The target is a DUF4329 domain-containing protein from Rhodobacterales.

Target sequence: MRSILALLLVLAHPALAQHKKPEHAAAYYALREIQQRSVEESREYCGFIGYDSAGVLRTTPASPGTLASCTIKPAPRDWTVVASYHSHGGWTEQYDDEVPSPTDMYSDINSQTNGYVGTPGGRIWFFDWQRRVAVQLCGLGCLYQDPIFTTRGSRSVRDRYAFEQLLNRFGE

Starting binder sequence: MKFTEPEIKFFESLVDDAKEDAEESGNLGELSEIFEELDEFLYRARYSPDVDDEDKFSAFFSALLRLQ

Backbone model:
Amino acid sequence: MRSILALLLVLAHPALAQHKKPEHAAAYYALREIQQRSVEESREYCGFIGYDSAGVLRTTPASPGTLASCTIKPAPRDWTVVASYHSHGGWTEQYDDEVPSPTDMYSDINSQTNGYVGTPGGRIWFFDWQRRVAVQLCGLGCLYQDPIFTTRGSRSVRDRYAFEQLLNRFGE
Amino acid sequence: MKFTEPEIKFFESLVDDAKEDAEESGNLGELSEIFEELDEFLYRARYSPDVDDEDKFSAFFSALLRLQ
Repeated sequence: MRSILALLLVLAHPALAQHKKPEHAAAYYALREIQQRSVEESREYCGFIGYDSAGVLRTTPASPGTLASCTIKPAPRDWTVVASYHSHGGWTEQYDDEVPSPTDMYSDINSQTNGYVGTPGGRIWFFDWQRRVAVQLCGLGCLYQDPIFTTRGSRSVRDRYAFEQLLNRFGE
Repeated sequence: MKFTEPEIKFFESLVDDAKEDAEESGNLGELSEIFEELDEFLYRARYSPDVDDEDKFSAFFSALLRLQ
């Protein structure tokens, strides 16, 4: 019984290792396309990342949202959706927009999909819904940065957060 | 086309991770031409950024997506 478990882990190795790198690249490409518009219009943009029926990784066209929310249009029914992406719009001191929010992470967990976030400072975050960890894939200025963005008086941002650490950051 | 230092480091990490996956799968030699193309793009992105090369940028990400 114990040997069977170890064998299963070995057999899964190569397939699991390949899925995240194309997903990260697709998320970057999608976020890069909408980031400047998101900042200039002070509104979120959002979409899905998934495999079409031919097994090709694709992103949906971004849907325009509001200042602080975005409703993603359904992906084609024959896709296997693996992640979502959205931008946080322009910089404001009213919101803690340089990290994924509890709402972002709960949505990812409930949908059983990974989440990617582009921030006003130009960061990219990856939330692994299964491990419940947010990782800063790319730092300040990776994406177009809001010209009014400033680190003065803003909260510090780590390279990585466990889900519970981000909940604590938001007082939840 | 100009890229920021964080962007270039991100691209480099994607290529490095793809090479690691190919090595673990025994495919590094089979994929050597693709990795040469990716490495050439990274070199140009860092050292020759004044050329507008949108087609090469799109090809870079297309190649990365094909390495799934």

Every structure and outcome here reflects a computed prediction of the interface rather than a laboratory measurement.

What happens when the binder takes Pro6Ser and Glu7Asp? In its first helix, Pro6 rests on target Cys142, while Glu7 hydrogen-bonds to target Tyr28, forms a salt bridge with Arg32 and also touches Cys142. The predicted effect is strongly negative, so the starting design remains the parent, the best design so far. Asp7 keeps both polar links, but Ser6 only grazes Tyr28, the binder shifts, and its Thr4 loses a hydrogen bond to the backbone of target Gly141. The shorter acid may need a different seating to reach the same partners.

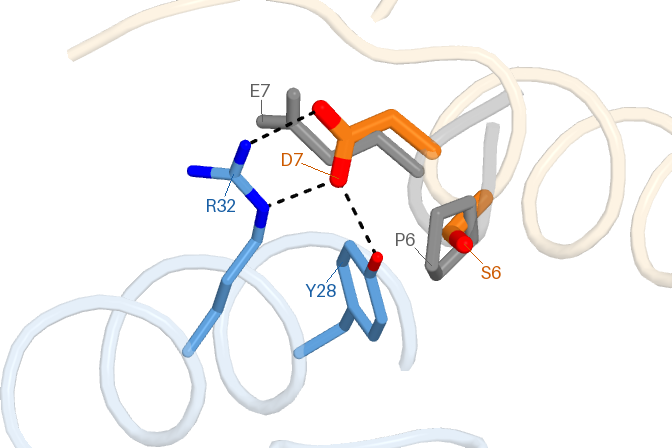
Glu7Asp and Pro6Ser near target Tyr28 and Arg32, with the parent overlaid on the new pose, old side chains in gray, new ones in orange and target residues in blue. In every panel, a dashed line is a polar contact in that particular model; the description keeps to bonds found in a majority of the models.

How do Leu14Met and Gln68Arg fare? The binder's Leu14, in the first helix, lies against target Ala25, and its terminal Gln68 against target Pro22. This pair is expected to hurt. Met14 still meets Ala25, whereas Arg68 leaves Pro22 and only brushes target Gln18. That lost packing is a plausible cost, though the methionine could also contribute.

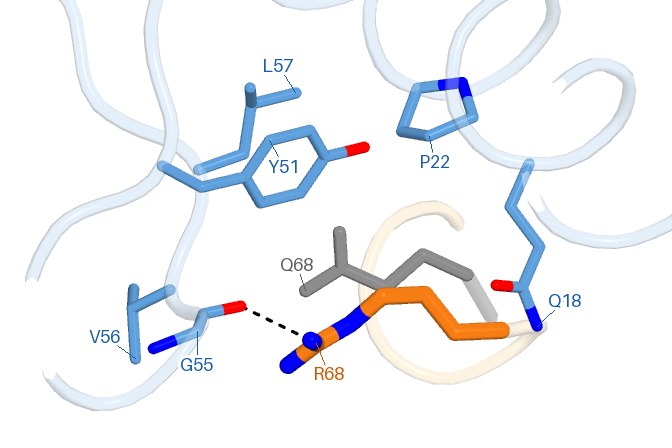
Gln68Arg, with target residues including Gln18, Pro22 and Tyr51.

What if Glu7Asp comes with Asp21Glu? Binder Glu7 engages target Tyr28, Arg32 and Cys142, while Asp21, farther along the first helix, has no stable partner. The variant is expected to hurt badly. Glu21 gains a salt bridge to target Lys21, and Asp7 holds Tyr28 and Arg32. However, the binder shifts again, and its Thr4 and Pro6 leave the target's Gly141–Cys142 loop, a loss the new contacts apparently fail to repay.

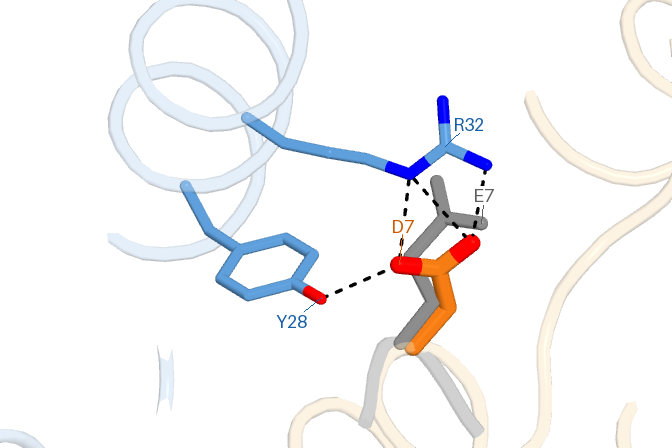
Glu7Asp beside target Tyr28 and Arg32, with the parent overlaid on the new pose.

What do Asp17Pro and Phe57Glu do? Binder Asp17 touches target Lys21, and Phe57, in the binder's third helix, sits against target Tyr28, Tyr29 and Arg32. Their predicted effect is sharply negative. Pro17 makes no lasting contact, and Glu57 keeps Tyr29 and pairs with Arg32 but loses Tyr28. A salt bridge may be poor compensation for a broad aromatic surface, and proline may also strain the first helix.

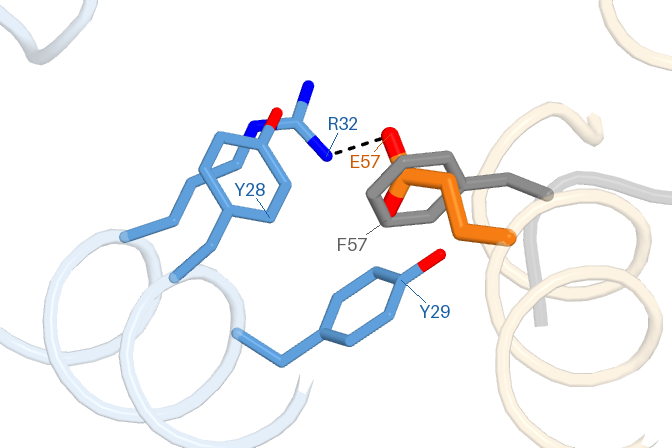
Phe57Glu among target Tyr28, Tyr29 and Arg32.

Where do Pro6Ala and Asp17Asn lead? In the parent, these binder positions contact target Cys142 and Lys21, respectively. The predicted effect is negative. Ala6 retains Cys142, but Asn17 merely skims target His19, and binder Glu7 loses its packing against target Tyr28. Removing a negative charge near Lys21 could be part of the explanation.

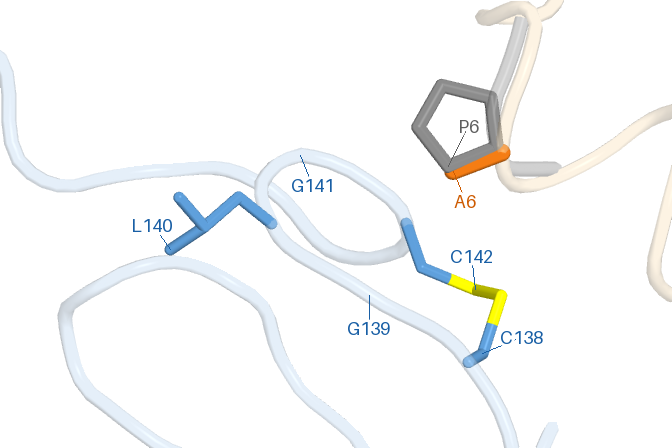
Pro6Ala beside the target stretch from Cys138 to Cys142.

How does the design respond to Glu7Met and Leu65Ala? Binder Glu7 supplies polar links to target Tyr28 and Arg32, and Leu65, in the third helix, covers target Pro22 and Ala26. These mutations are expected to hurt severely. The binder can no longer be placed reliably, so its new contacts are unknown. Methionine cannot form the salt bridge and alanine offers little nonpolar surface, which probably weakens two separate attachment points.

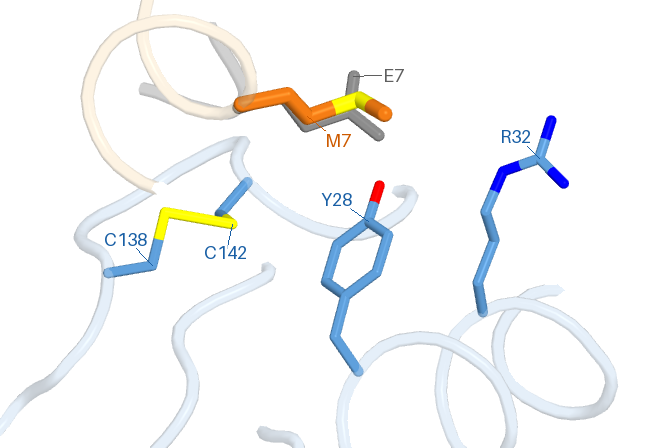
Glu7Met, with target Tyr28, Arg32, Cys138 and Cys142.

What about Met1Lys with Glu7Gln? The binder's Met1 only just reaches target Arg32, the salt-bridge partner of its Glu7. Here the predicted effect is negative. Lys1 finds no steady partner. Gln7 hydrogen-bonds to target Tyr28 and the backbone of Cys142, but lacks the charge for a salt bridge. Binder Glu54 pairs with Arg32 instead, while Thr4 lets go of target Gly141. Hydrogen bonding alone may be insufficient at position 7.

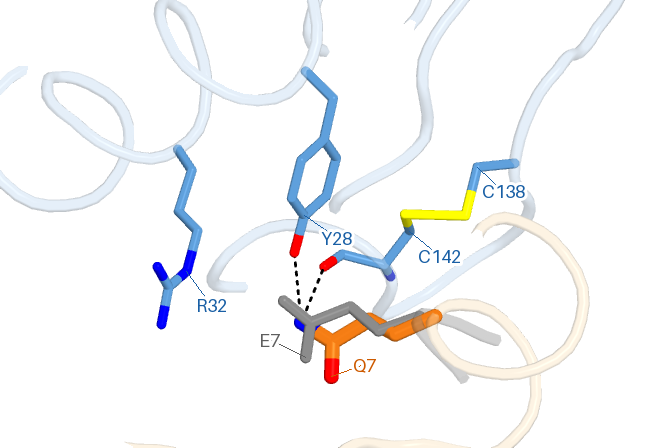
Glu7Gln shown with target Tyr28, Arg32, Cys138 and Cys142.

What follows from Glu7Leu and Phe57Lys? Both original binder residues contact target Tyr28 and Arg32, and Phe57 also meets Tyr29. The combination is expected to hurt greatly, and the prediction settles on no dependable arrangement. A likely reason is that Arg32 loses an acidic partner just as a positive charge replaces the ring beside it.

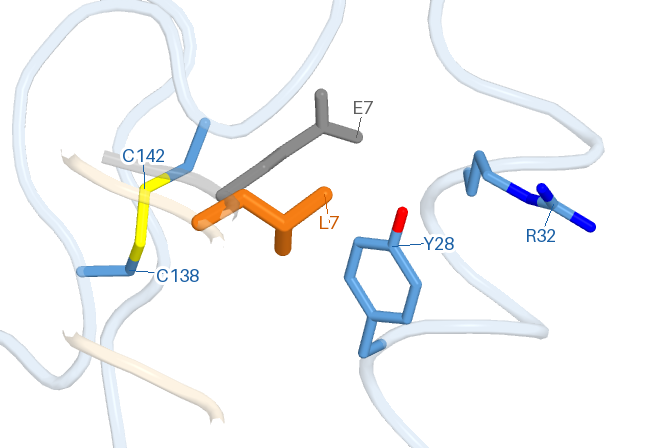
Glu7Leu and target residues Tyr28, Arg32, Cys138 and Cys142.

How do two isoleucines, Glu7Ile and Phe11Ile, compare with the parent? Binder Glu7 and Phe11 sit one helical turn apart, both against target Tyr28, with Glu7 also bridging to Arg32. The predicted effect is heavily negative, and the binder's position becomes uncertain. Isoleucine supplies neither an acid nor a flat ring, so the hold around Tyr28 probably suffers, although the two losses cannot be separated.

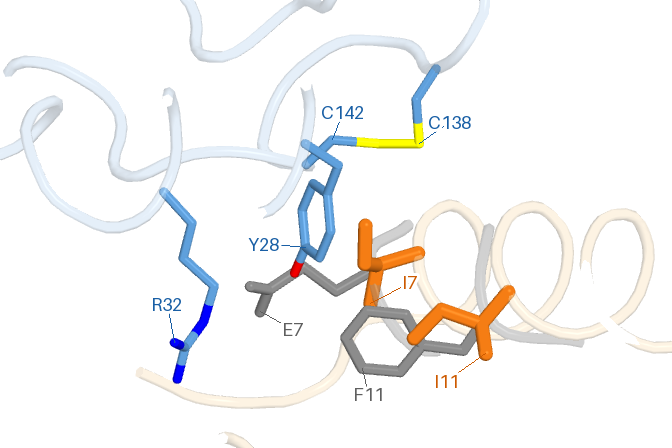
Glu7Ile and Phe11Ile, with target Tyr28, Arg32, Cys138 and Cys142.

What if Glu7Asp is paired with Phe61Leu? Binder Glu7 links to target Tyr28 and Arg32, while Phe61, in the third helix, lies across target Ala25, Tyr28 and Tyr29. This pair is expected to help, and the variant becomes the parent. Asp7 keeps the polar links and adds a backbone hydrogen bond with Tyr28, and Leu61 meets target Pro22, Ala25 and Leu57. The binder shifts, giving up contacts with target Gly141 and Cys142, but its Met1, Lys2 and Phe3 now engage target Glu33, Arg32 and Tyr29, respectively. Since Glu7Asp appears in two earlier setbacks, the smaller leucine may let the shifted binder settle, though it is never tested alone.

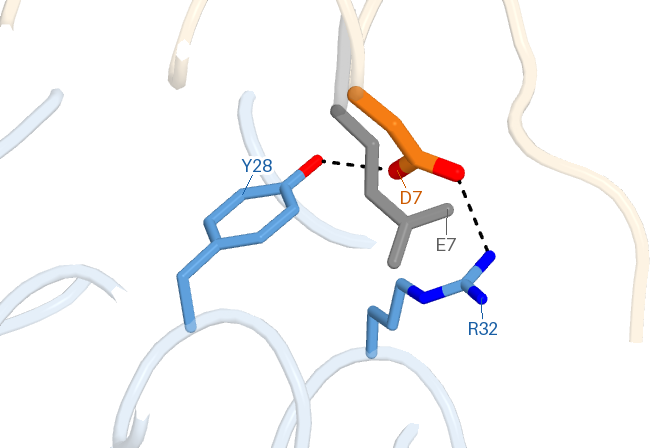
Glu7Asp near target Tyr28 and Arg32, with the earlier binder superimposed on the new pose.

What comes of Phe3Tyr and Asp21Glu? Phe3, in the binder's opening loop, leans on target Tyr29 and Arg32, and binder Asp21 now forms a salt bridge with target Lys21. The predicted effect is positive, and both mutations carry forward. Tyr3 and Glu21 keep the same partners, so the contacts do not explain the gain. A more polar ring or a longer reach toward the lysine might improve the fit.

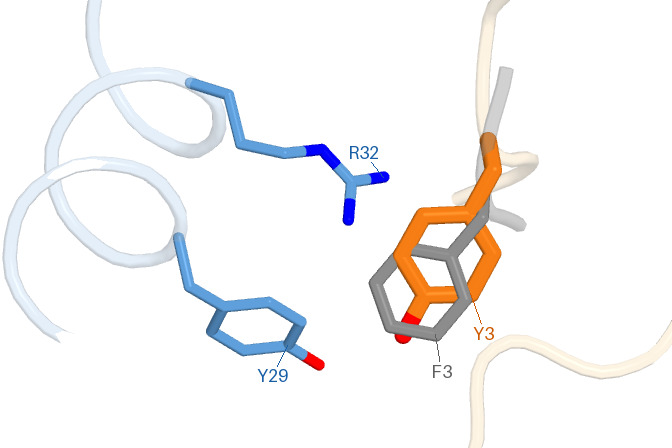
Phe3Tyr beside target Tyr29 and Arg32.

How do Pro6Ser and Ser58Gln affect this parent? Binder Pro6 now has only glancing contact with target Tyr28, Gly141 and Cys142, and Ser58, in the third helix, scarcely reaches target Val56. Together the mutations are expected to help, and both join the parent. Ser6 settles against Cys142, while Gln58 hydrogen-bonds to the backbone of target Leu57. Glutamine's length probably allows that bond, and proline may be more dispensable than in the starting pose, where it sat against Cys142.

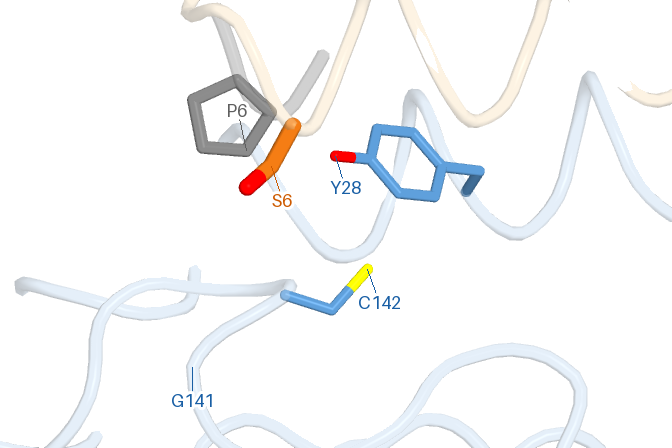
Pro6Ser near target Tyr28, Gly141 and Cys142.

What is the effect of Leu64Glu and Leu65Phe? Both leucines, at the end of the binder's third helix, press on target Pro22, and Leu65 also contacts Tyr51. The predicted effect is strongly negative, with no trustworthy placement of the binder. This largely nonpolar patch may reject the charge, the bulkier ring or both.

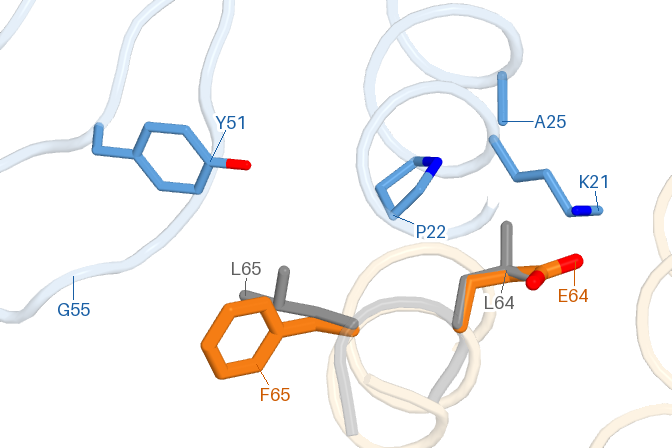
Leu64Glu and Leu65Phe overlaid on the parent's pose, with target residues including Lys21, Pro22 and Tyr51.

And Asp17Gly with Leu65Ile? Binder Asp17 makes only faint contact with target Lys21, while Leu65 rests on target Pro22 and Tyr51. The predicted effect is roughly neutral, and the parent is kept. Ile65 preserves both contacts and Gly17 stays marginal, though binder Asp52 stops packing against target Tyr29. Position 65 seems to accept another aliphatic side chain of the same size.

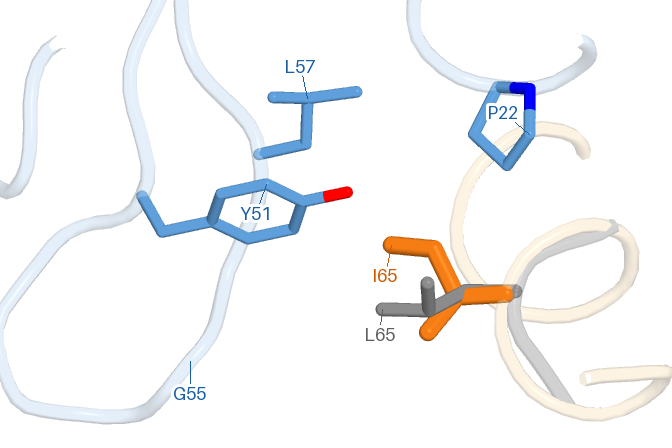
Leu65Ile among target Pro22, Tyr51, Gly55 and Leu57.

How do Asp7Ile and Phe10Tyr play out? Binder Asp7 bonds to target Tyr28 and Arg32, and Phe10, a turn away, nestles among target His24, Tyr28, Leu137 and Cys138. The pair is expected to hurt considerably. Ile7 touches Tyr28 and Cys142 without polar links, and Tyr10 retains only His24 and Leu137. Binder Met1, Tyr3 and Leu14 also lose contacts. The missing acid is a likely cause, but the added hydroxyl may fit poorly too.

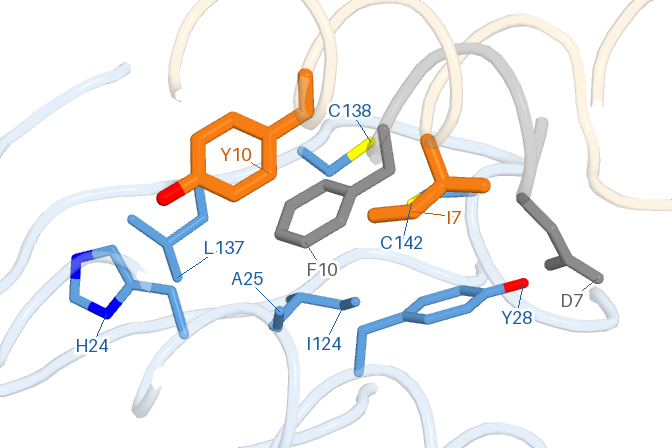
Asp7Ile and Phe10Tyr, with target residues including His24, Tyr28, Leu137 and Cys142.

What happens with Asp7Glu and Ser13Asp? Binder Asp7 holds target Tyr28 and Arg32, whereas Ser13, on the same helix, has no consistent contact. The predicted effect is markedly negative. The binder adopts a different pose, in which Glu7 hydrogen-bonds to Tyr28 and touches target Cys142 but lacks the salt bridge. The best length for this acid probably depends on the surrounding interface, although Asp13, still without a partner, could act indirectly.

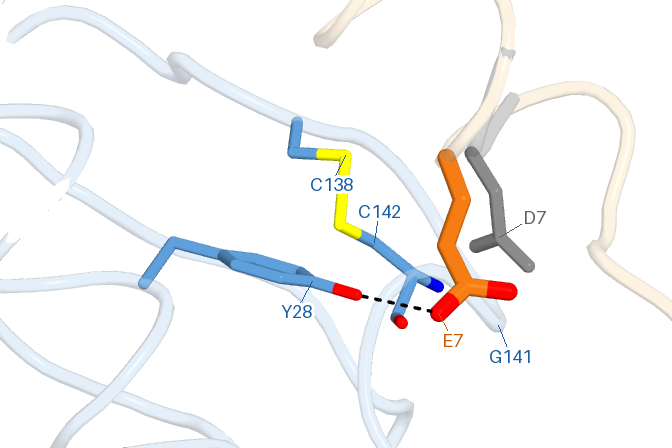
Asp7Glu near target Tyr28, Cys138, Gly141 and Cys142, with the parent overlaid on the new pose.

What do Tyr3Val and Leu67Gln change? Binder Tyr3 lies against target Tyr29 and Arg32, while Leu67, in the third helix, hardly meets target Gln18. These mutations are expected to hurt a great deal. Val3 loses Tyr29 and only grazes Arg32, binder Asp52 also stops packing against Tyr29, and Gln67 just brushes target Lys21. Because position 67 is peripheral, loss of the ring seems the likelier cause.

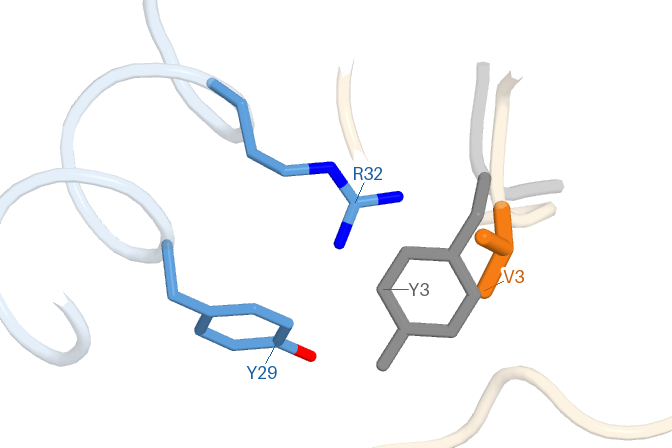
Tyr3Val beside target Tyr29 and Arg32.

Which design comes out best overall? It carries Phe3Tyr, Pro6Ser, Glu7Asp, Asp21Glu, Ser58Gln and Phe61Leu, whose combined predicted effect relative to the start is strongly positive.

Final binder sequence: MKYTESDIKFFESLVDDAKEEAEESGNLGELSEIFEELDEFLYRARYSPDVDDEDKFQAFLSALLRLQ

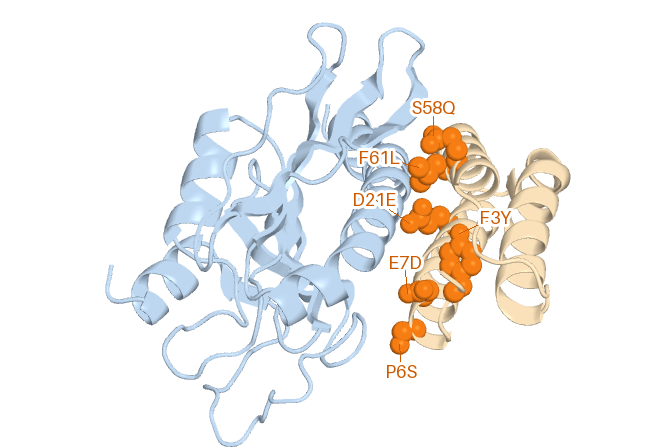
The final complex, with the target in pale blue, the binder in pale orange and side chains that differ from the start as orange spheres.

What does this target want from a binder? The predictions favor an acid at binder position 7 facing target Tyr28 and Arg32, specifically aspartate when position 61 is leucine. They also favor aromatic rings around it: position 3 on target Tyr29 and Arg32, Phe10 among target His24, Tyr28, Leu137 and Cys138, Phe11 on target Ala25 and Tyr28, and Phe57 on target Ala25, Ala26 and Tyr29. Binder leucines at 14, 61, 64 and 65 cover the target's nonpolar surface around Pro22 and Ala25, with isoleucine tolerated at 65. Polar links complete the modelled interface, joining binder Glu21 to target Lys21, binder Asp52 to target Tyr29 and Arg32, and binder Gln58 to the backbone of target Leu57.

Because the mutations come in pairs, each preference remains an inference. Within that limit, the predictions argue against removing the charge at binder position 7, stripping the rings from 3, 11 or 57, putting proline in the middle of the first helix, and bringing a charge or a very different size to the leucines at 64 and 65.